# Design review of an antibody Fv against a DUF2283 protein

The target was a DUF2283 domain-containing protein from Hyphomicrobiales, possibly a single domain of it: MKTHYDPEADALYLRFADSTVAESEEVRPSVVFDFDAEGRIIAVEILDASEQLASGVHLRAFVAVAA

The starting binder was an Fv with heavy (HC) and light (LC) variable domains: VH: QVQLVQSGAEVKKPGASVKVSCKASGYTVRVYYDHWVRQAPGQGLEWMGYIVSRTGNTKYAQNFQDRVTMTRDTSISTAYMELSRLRSDDTAVYYCARAPLGGEYMYAFAYWGQGTTVTVSS VL: DIVMSQSPSSLSASVGDRVTITCKSSQSVYDSNYDLNLLAWYQQKPGKSPKLLIYWGSNLASGVPDRFSGSGSGTDFTLTISSLQPEDFATYYCQQSYSPITFGQGTKLEIK

Computed backbone of the complex, before any changes:
Amino acid sequence: MKTHYDPEADALYLRFADSTVAESEEVRPSVVFDFDAEGRIIAVEILDASEQLASGVHLRAFVAVAA
Amino acid sequence: QVQLVQSGAEVKKPGASVKVSCKASGYTVRVYYDHWVRQAPGQGLEWMGYIVSRTGNTKYAQNFQDRVTMTRDTSISTAYMELSRLRSDDTAVYYCARAPLGGEYMYAFAYWGQGTTVTVSS
Amino acid sequence: DIVMSQSPSSLSASVGDRVTITCKSSQSVYDSNYDLNLLAWYQQKPGKSPKLLIYWGSNLASGVPDRFSGSGSGTDFTLTISSLQPEDFATYYCQQSYSPITFGQGTKLEIK
């Protein structure tokens, strides 16, 4: 599973599979799913992540290794 | 597909400010970076900064940090770049470009505006 | 900031030629979380906006002819045009997005 949190965007992206993204949908406010051509979930983007995730979640653990 | 349409050309005097708009047409919003890039006559591309569509958070290139302000109005799908205290060497074409946070084109500038020519002359 | 150095700064070539343009970054643009090189190539014709050709070092953008290819990793990247066409005479830029965005200085490709 590939993970990325961008503090500037306050968005968390979780990619479960390397399949090509065929379609994306905001399934509820601030949650976007990426689907393959067969309609299966391959990734999720969580917007406003610091506000939406439960208060035990350490978003810094998902920040990419710095340049 | 997304199209980015920028405001028209501007002629300014040194010391003035310019505000360029970039309106996105179409489509359902995921998080995007709206970047601003300028190109002086005969020169290469110079990144100025970005604004995050969702949060309004900005990051500016060091050379522009004290003169640039980027804002957006999500209700009309429009990003703005304002450059203050204009100098003659700010004469350039100013582009907006959009990059997604995720998906197939993650961080790539897949969509570009047509450019806005700003001329600063004394 | 990551400095992007393109080579050559300009070149002249004929239709049908194979053309290679290189881009070197002052530090790695590889993102280990995604296993991707955050490196893109753009084509720009006079009076026009840049157009995305290659993303993530080697992925061809939609609608771009397959005579364009990207290769390399880490700090060393190459754009190749396998058989130059008349519409390919333009300026080419590499760009990294691993850190604050920087572009190479450009490579002007002219007809010989």

Numbering is sequential along each chain. Binder residues carry HC or LC, and all others belong to the target. The structures and binding outcomes described here were all computed, and none was measured.

The site spanned the target's strands and neighboring loops. At the start, CDR-H1 met D6, S24, D34, E45 and L47, while CDR-H2 reached E8, A9, S30, L47 and D48. CDR-H3 stretched from H4 and D6 past A11 and Y13 to R15, T20 and V21. The light chain touched K2, H4, Y13 and the target's C-terminal tail. Each variant carried one swap on the reference, meaning the best design up to that point.

1. In this model, HC E104->D appeared to leave the binder far better at binding the target. Both acids formed a salt bridge with R15, rested against T20 and hydrogen-bonded to the V21 backbone, but aspartate also packed against V21. Nearby, HC L101 and HC M106 gained packing on H4, and HC L101 added a backbone hydrogen bond to it. The shorter side chain may have drawn CDR-H3 closer while preserving the charge pair. This variant became the reference.

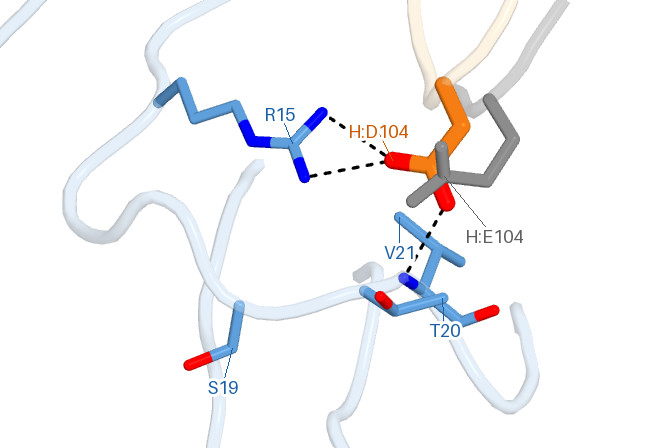
HC E104->D is shown with the old side chain in gray, the new one in orange, and target R15, S19, T20 and V21 in blue. Here and below, any dashes link polar atoms that lie close in one sampled model; the text counts only contacts that most of the models share.

2. HC L101->R was predicted to render the binder far less potent than the reference. Leucine had packed against H4 and A11 and made a backbone hydrogen bond to H4. The arginine variant had no reliable bound structure, so its contacts were unknown, but a long, charged side chain probably suited this packing site poorly. Leucine stayed.

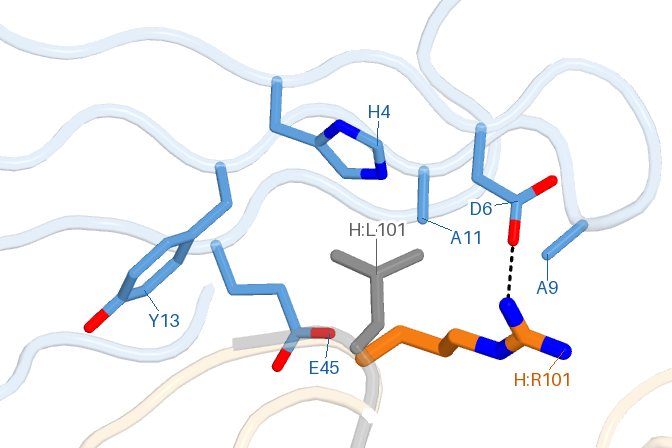
HC L101->R is shown among target H4, D6, A11, Y13 and E45.

3. HC G102->Y yielded a binder expected to grip the target far less firmly than the reference. Glycine had only grazed Y13 and E45, and with tyrosine the complex could not be placed with confidence. The ring may have lacked room, or the loop may have needed glycine's backbone freedom. The swap was dropped.

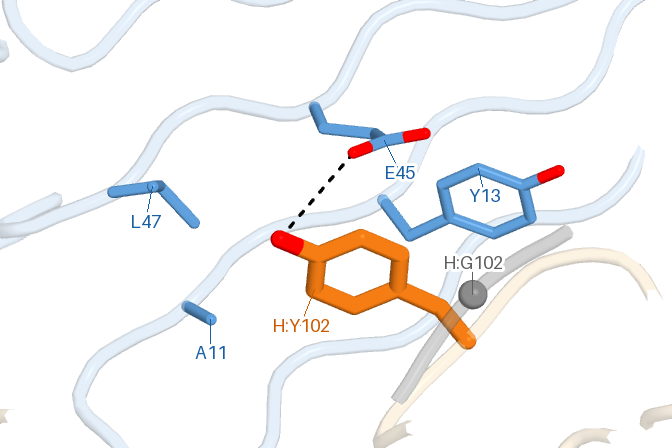
HC G102->Y is shown near target A11, Y13, E45 and L47.

4. HC L101->Q appeared to make modelled binding far worse than the reference's. No dependable structure showed what became of leucine's contacts with H4 and A11. Glutamine is uncharged and near leucine in size, so together with the arginine result this suggested that losing hydrophobic character was the shared problem. The reference was unchanged.

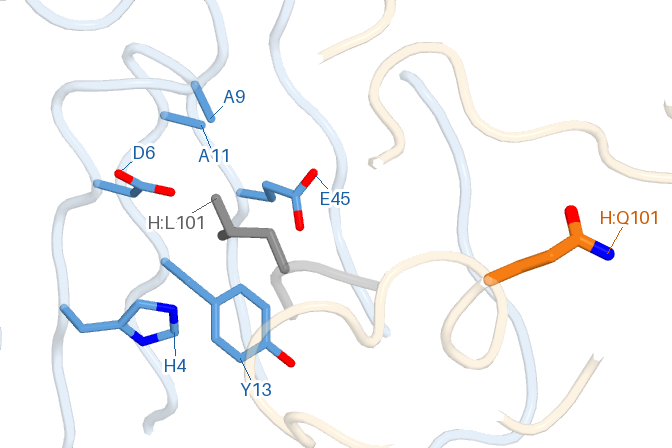
HC L101->Q is laid onto the earlier design's pose, with target H4, D6, A11, Y13 and E45.

5. LC Y98->L rendered the binder less potent than the reference, by prediction. Tyrosine had lain against V65 and A66 in the target's tail, whereas leucine reached only A66. A broad ring may have covered these small nonpolar residues better than a branched side chain could. Tyrosine was retained.

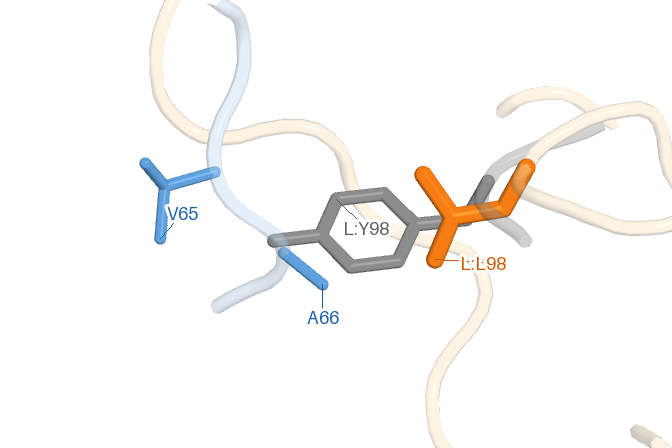
LC Y98->L is shown beside target V65 and A66.

6. HC M106->Q gave a binder with a weaker computed grip than the reference. Methionine had packed against H4, while glutamine only brushed H4 and Y13. The backbone hydrogen bond from HC L101 to H4 also disappeared. Methionine's flexible, nonpolar side chain probably helped seat the loop against the histidine, and it was kept.

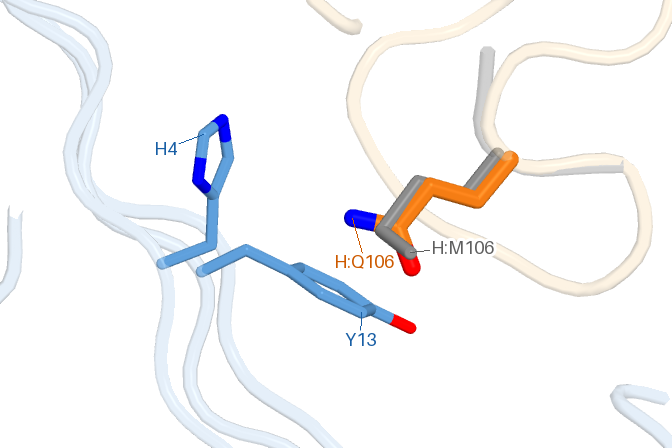
HC M106->Q is shown with target H4 and Y13.

7. In the model, LC Y98->E appeared to leave the binder worse at binding than the reference. Glutamate gave up the packing on V65 and A66 and found no lasting contact of its own. Elsewhere, HC V52 came off E8, HC R54 lost its hydrogen bond to S30, and HC L101 lost its backbone bond to H4. A charge was plausibly a poor match for the nonpolar tail, and the distant losses suggested a shift of the whole Fv. The swap was set aside.

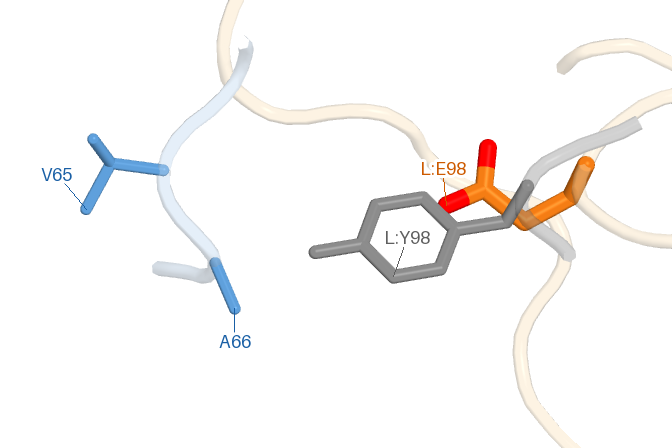
LC Y98->E is shown next to target V65 and A66.

8. HC G103->T was predicted to make the binder far less potent than the reference. The glycine backbone had hydrogen-bonded to Y13 and R15, whereas the threonine variant gave no trustworthy binding arrangement. A beta-branched residue restricts the backbone and adds bulk, either of which could have prevented that close approach. Glycine stayed.

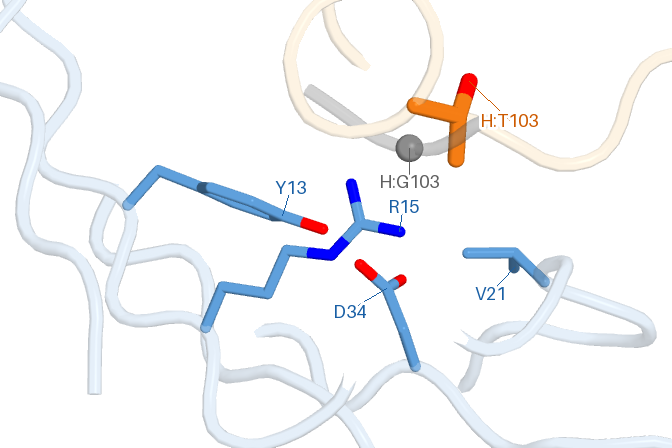
HC G103->T is shown with target Y13, R15, V21 and D34.

9. HC L101->F yielded a binder predicted to grip the target more firmly than the reference. Phenylalanine kept leucine's backbone bond to H4 and its packing on H4 and A11, and extended to D6, L12, Y13 and E45. HC Y107 also gained contact with A67, although HC Y33 lost its packing on D6 and HC G103 its backbone bond to R15. The larger hydrophobic ring seemed to fill the site well enough to outweigh those losses. This variant became the reference.

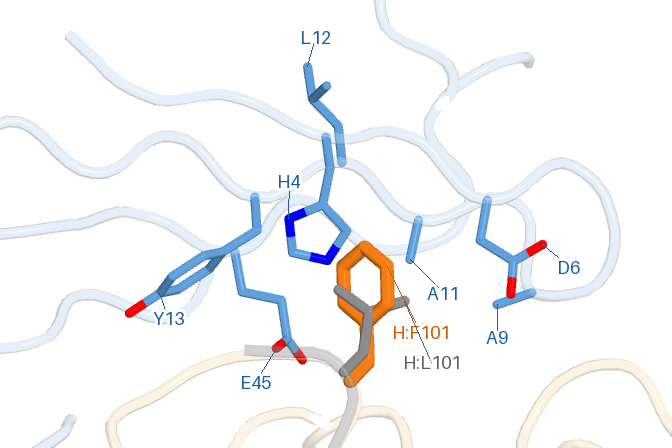
HC L101->F is shown among target H4, D6, A11, L12, Y13 and E45.

10. HC R30->M appeared, in the model, to leave binding far worse than the reference's. Arginine had formed salt bridges with D34 and E45, hydrogen-bonded to S24 and packed against V32 and E45. Methionine merely leaned on L47, and neighboring HC V31 lost its A11 contact and its backbone bond to E45. HC Y107 moved from A67 to H4, while HC Y33 and HC G103 regained their D6 packing and R15 bond. Those gains apparently could not replace a positive charge between two acids, so arginine remained.

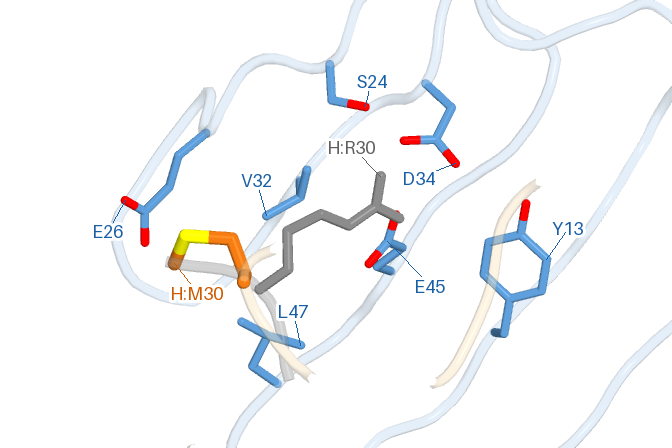
HC R30->M is shown with target S24, V32, D34, E45 and L47.

11. HC V31->A was computed to render the binder more potent than the reference. Alanine preserved valine's backbone bond to E45 and its packing on L47, but no longer reached A11. HC V52 also lost contact with E8, and HC Y107 with A67. These losses did not explain the improvement, though a smaller side chain may have eased crowding. This variant became the reference.

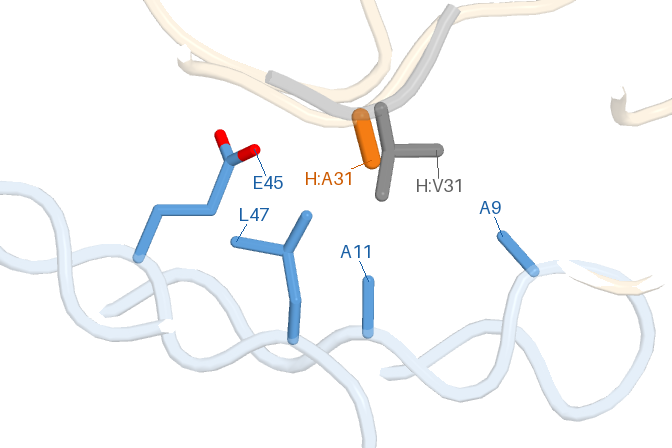
HC V31->A is shown near target A9, A11, E45 and L47.

12. HC Y27->N gave a binder expected to grip about as firmly as the reference. Tyrosine had hydrogen-bonded to E26, whereas asparagine made no persistent contact, and HC A31 lost its packing on L47. The bond to E26 seemed to contribute little, perhaps because water could replace it. The swap was not carried forward.

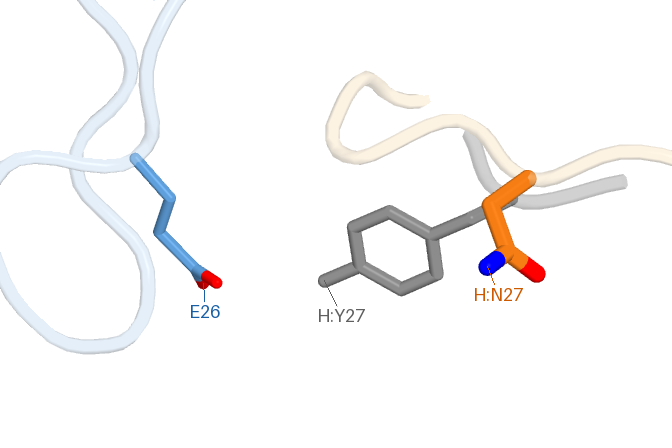
HC Y27->N is shown beside target E26.

13. In this model, HC Y33->N appeared to leave the binder far worse at binding than the reference. Tyrosine had both hydrogen-bonded to D6 and packed against it, while asparagine scarcely reached it. HC F101 and LC Y34 lost hydrogen bonds to H4, and HC N57 lost packing on E8, although HC V52 gained packing on E8 and HC Y107 on H4. Tyrosine's reach and ring probably steadied this part of the interface, and it was retained.

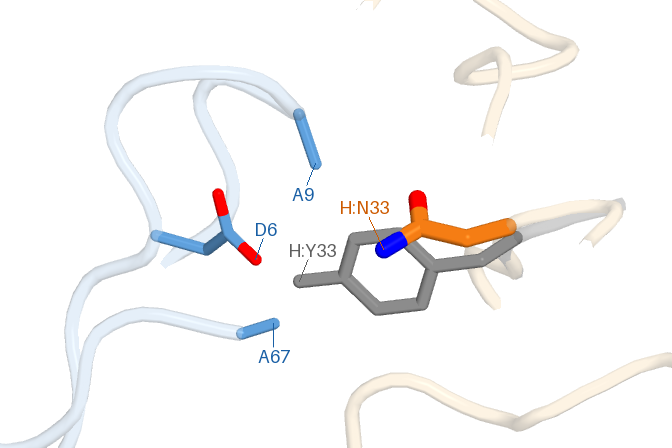
HC Y33->N is shown with target D6, A9 and A67.

14. HC T58->R left predicted potency about equal to the reference's. Threonine and arginine each made only glancing contact with E8, and no salt bridge formed. The position was probably too peripheral for the added charge to matter. The reference stood.

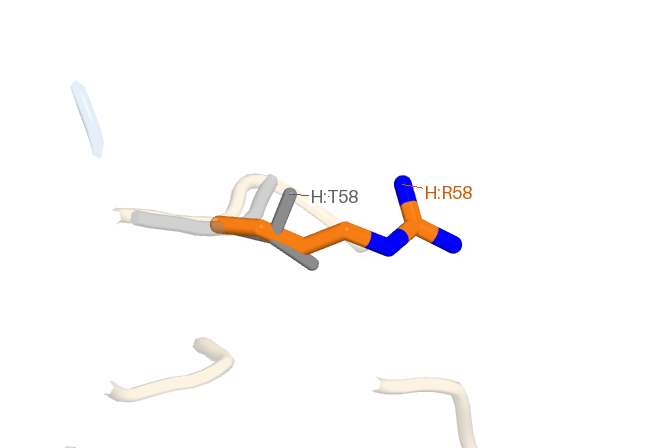
HC T58->R is shown with no target residue close enough to be drawn.

15. LC Y98->F yielded a binder modelled to grip about as firmly as the reference. In this reference, tyrosine only skimmed V65, A66 and A67. Phenylalanine packed against V65 and A66, and HC Y33 and HC Y107 gained contact with A67, without a clear benefit. Alongside the leucine and glutamate variants, this suggested that the ring mattered more than its hydroxyl. Tyrosine was kept.

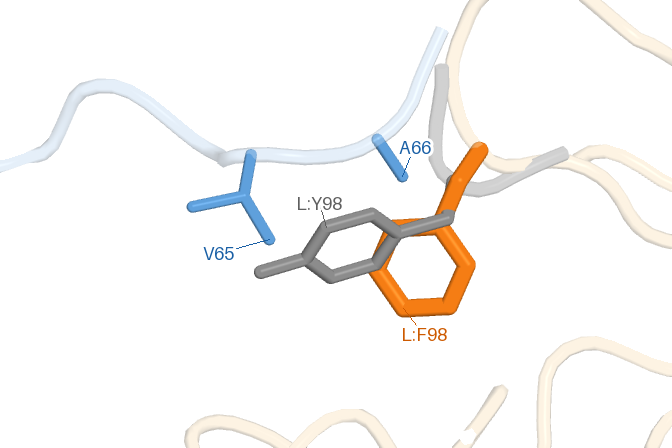
LC Y98->F is shown beside target V65 and A66.

The best design overall was variant 11, which combined HC E104->D, HC L101->F and HC V31->A and was predicted to bind far better than the start. Its interface was modelled with confidence.

Its sequence was: VH: QVQLVQSGAEVKKPGASVKVSCKASGYTVRAYYDHWVRQAPGQGLEWMGYIVSRTGNTKYAQNFQDRVTMTRDTSISTAYMELSRLRSDDTAVYYCARAPFGGDYMYAFAYWGQGTTVTVSS VL: DIVMSQSPSSLSASVGDRVTITCKSSQSVYDSNYDLNLLAWYQQKPGKSPKLLIYWGSNLASGVPDRFSGSGSGTDFTLTISSLQPEDFATYYCQQSYSPITFGQGTKLEIK

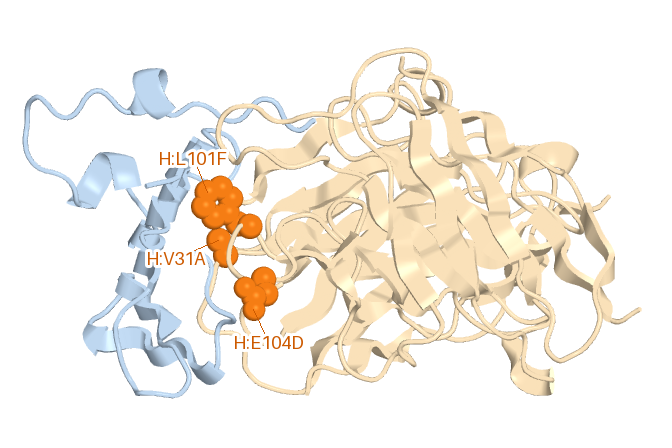
The whole final complex is shown with the target in pale blue, the binder in pale orange, and the side chains that differ from the start as orange spheres.

The predictions favored an interface carried by CDR-H3 and CDR-H1. In CDR-H3, that meant a large hydrophobic ring at HC 101 against H4, A11 and Y13, glycines at HC 102 and HC 103, a short acid at HC 104 facing R15, and methionine at HC 106 against H4. In CDR-H1, it meant arginine at HC 30 for D34 and E45, a small side chain at HC 31, and tyrosine at HC 33 for D6. An aromatic residue was preferred at LC 98, while HC 27 and HC 58 each tolerated the one swap tried. The predictions weighed most heavily against polar or charged residues at HC 101, bulk in place of either glycine, removing the charge at HC 30, and shortening HC 33.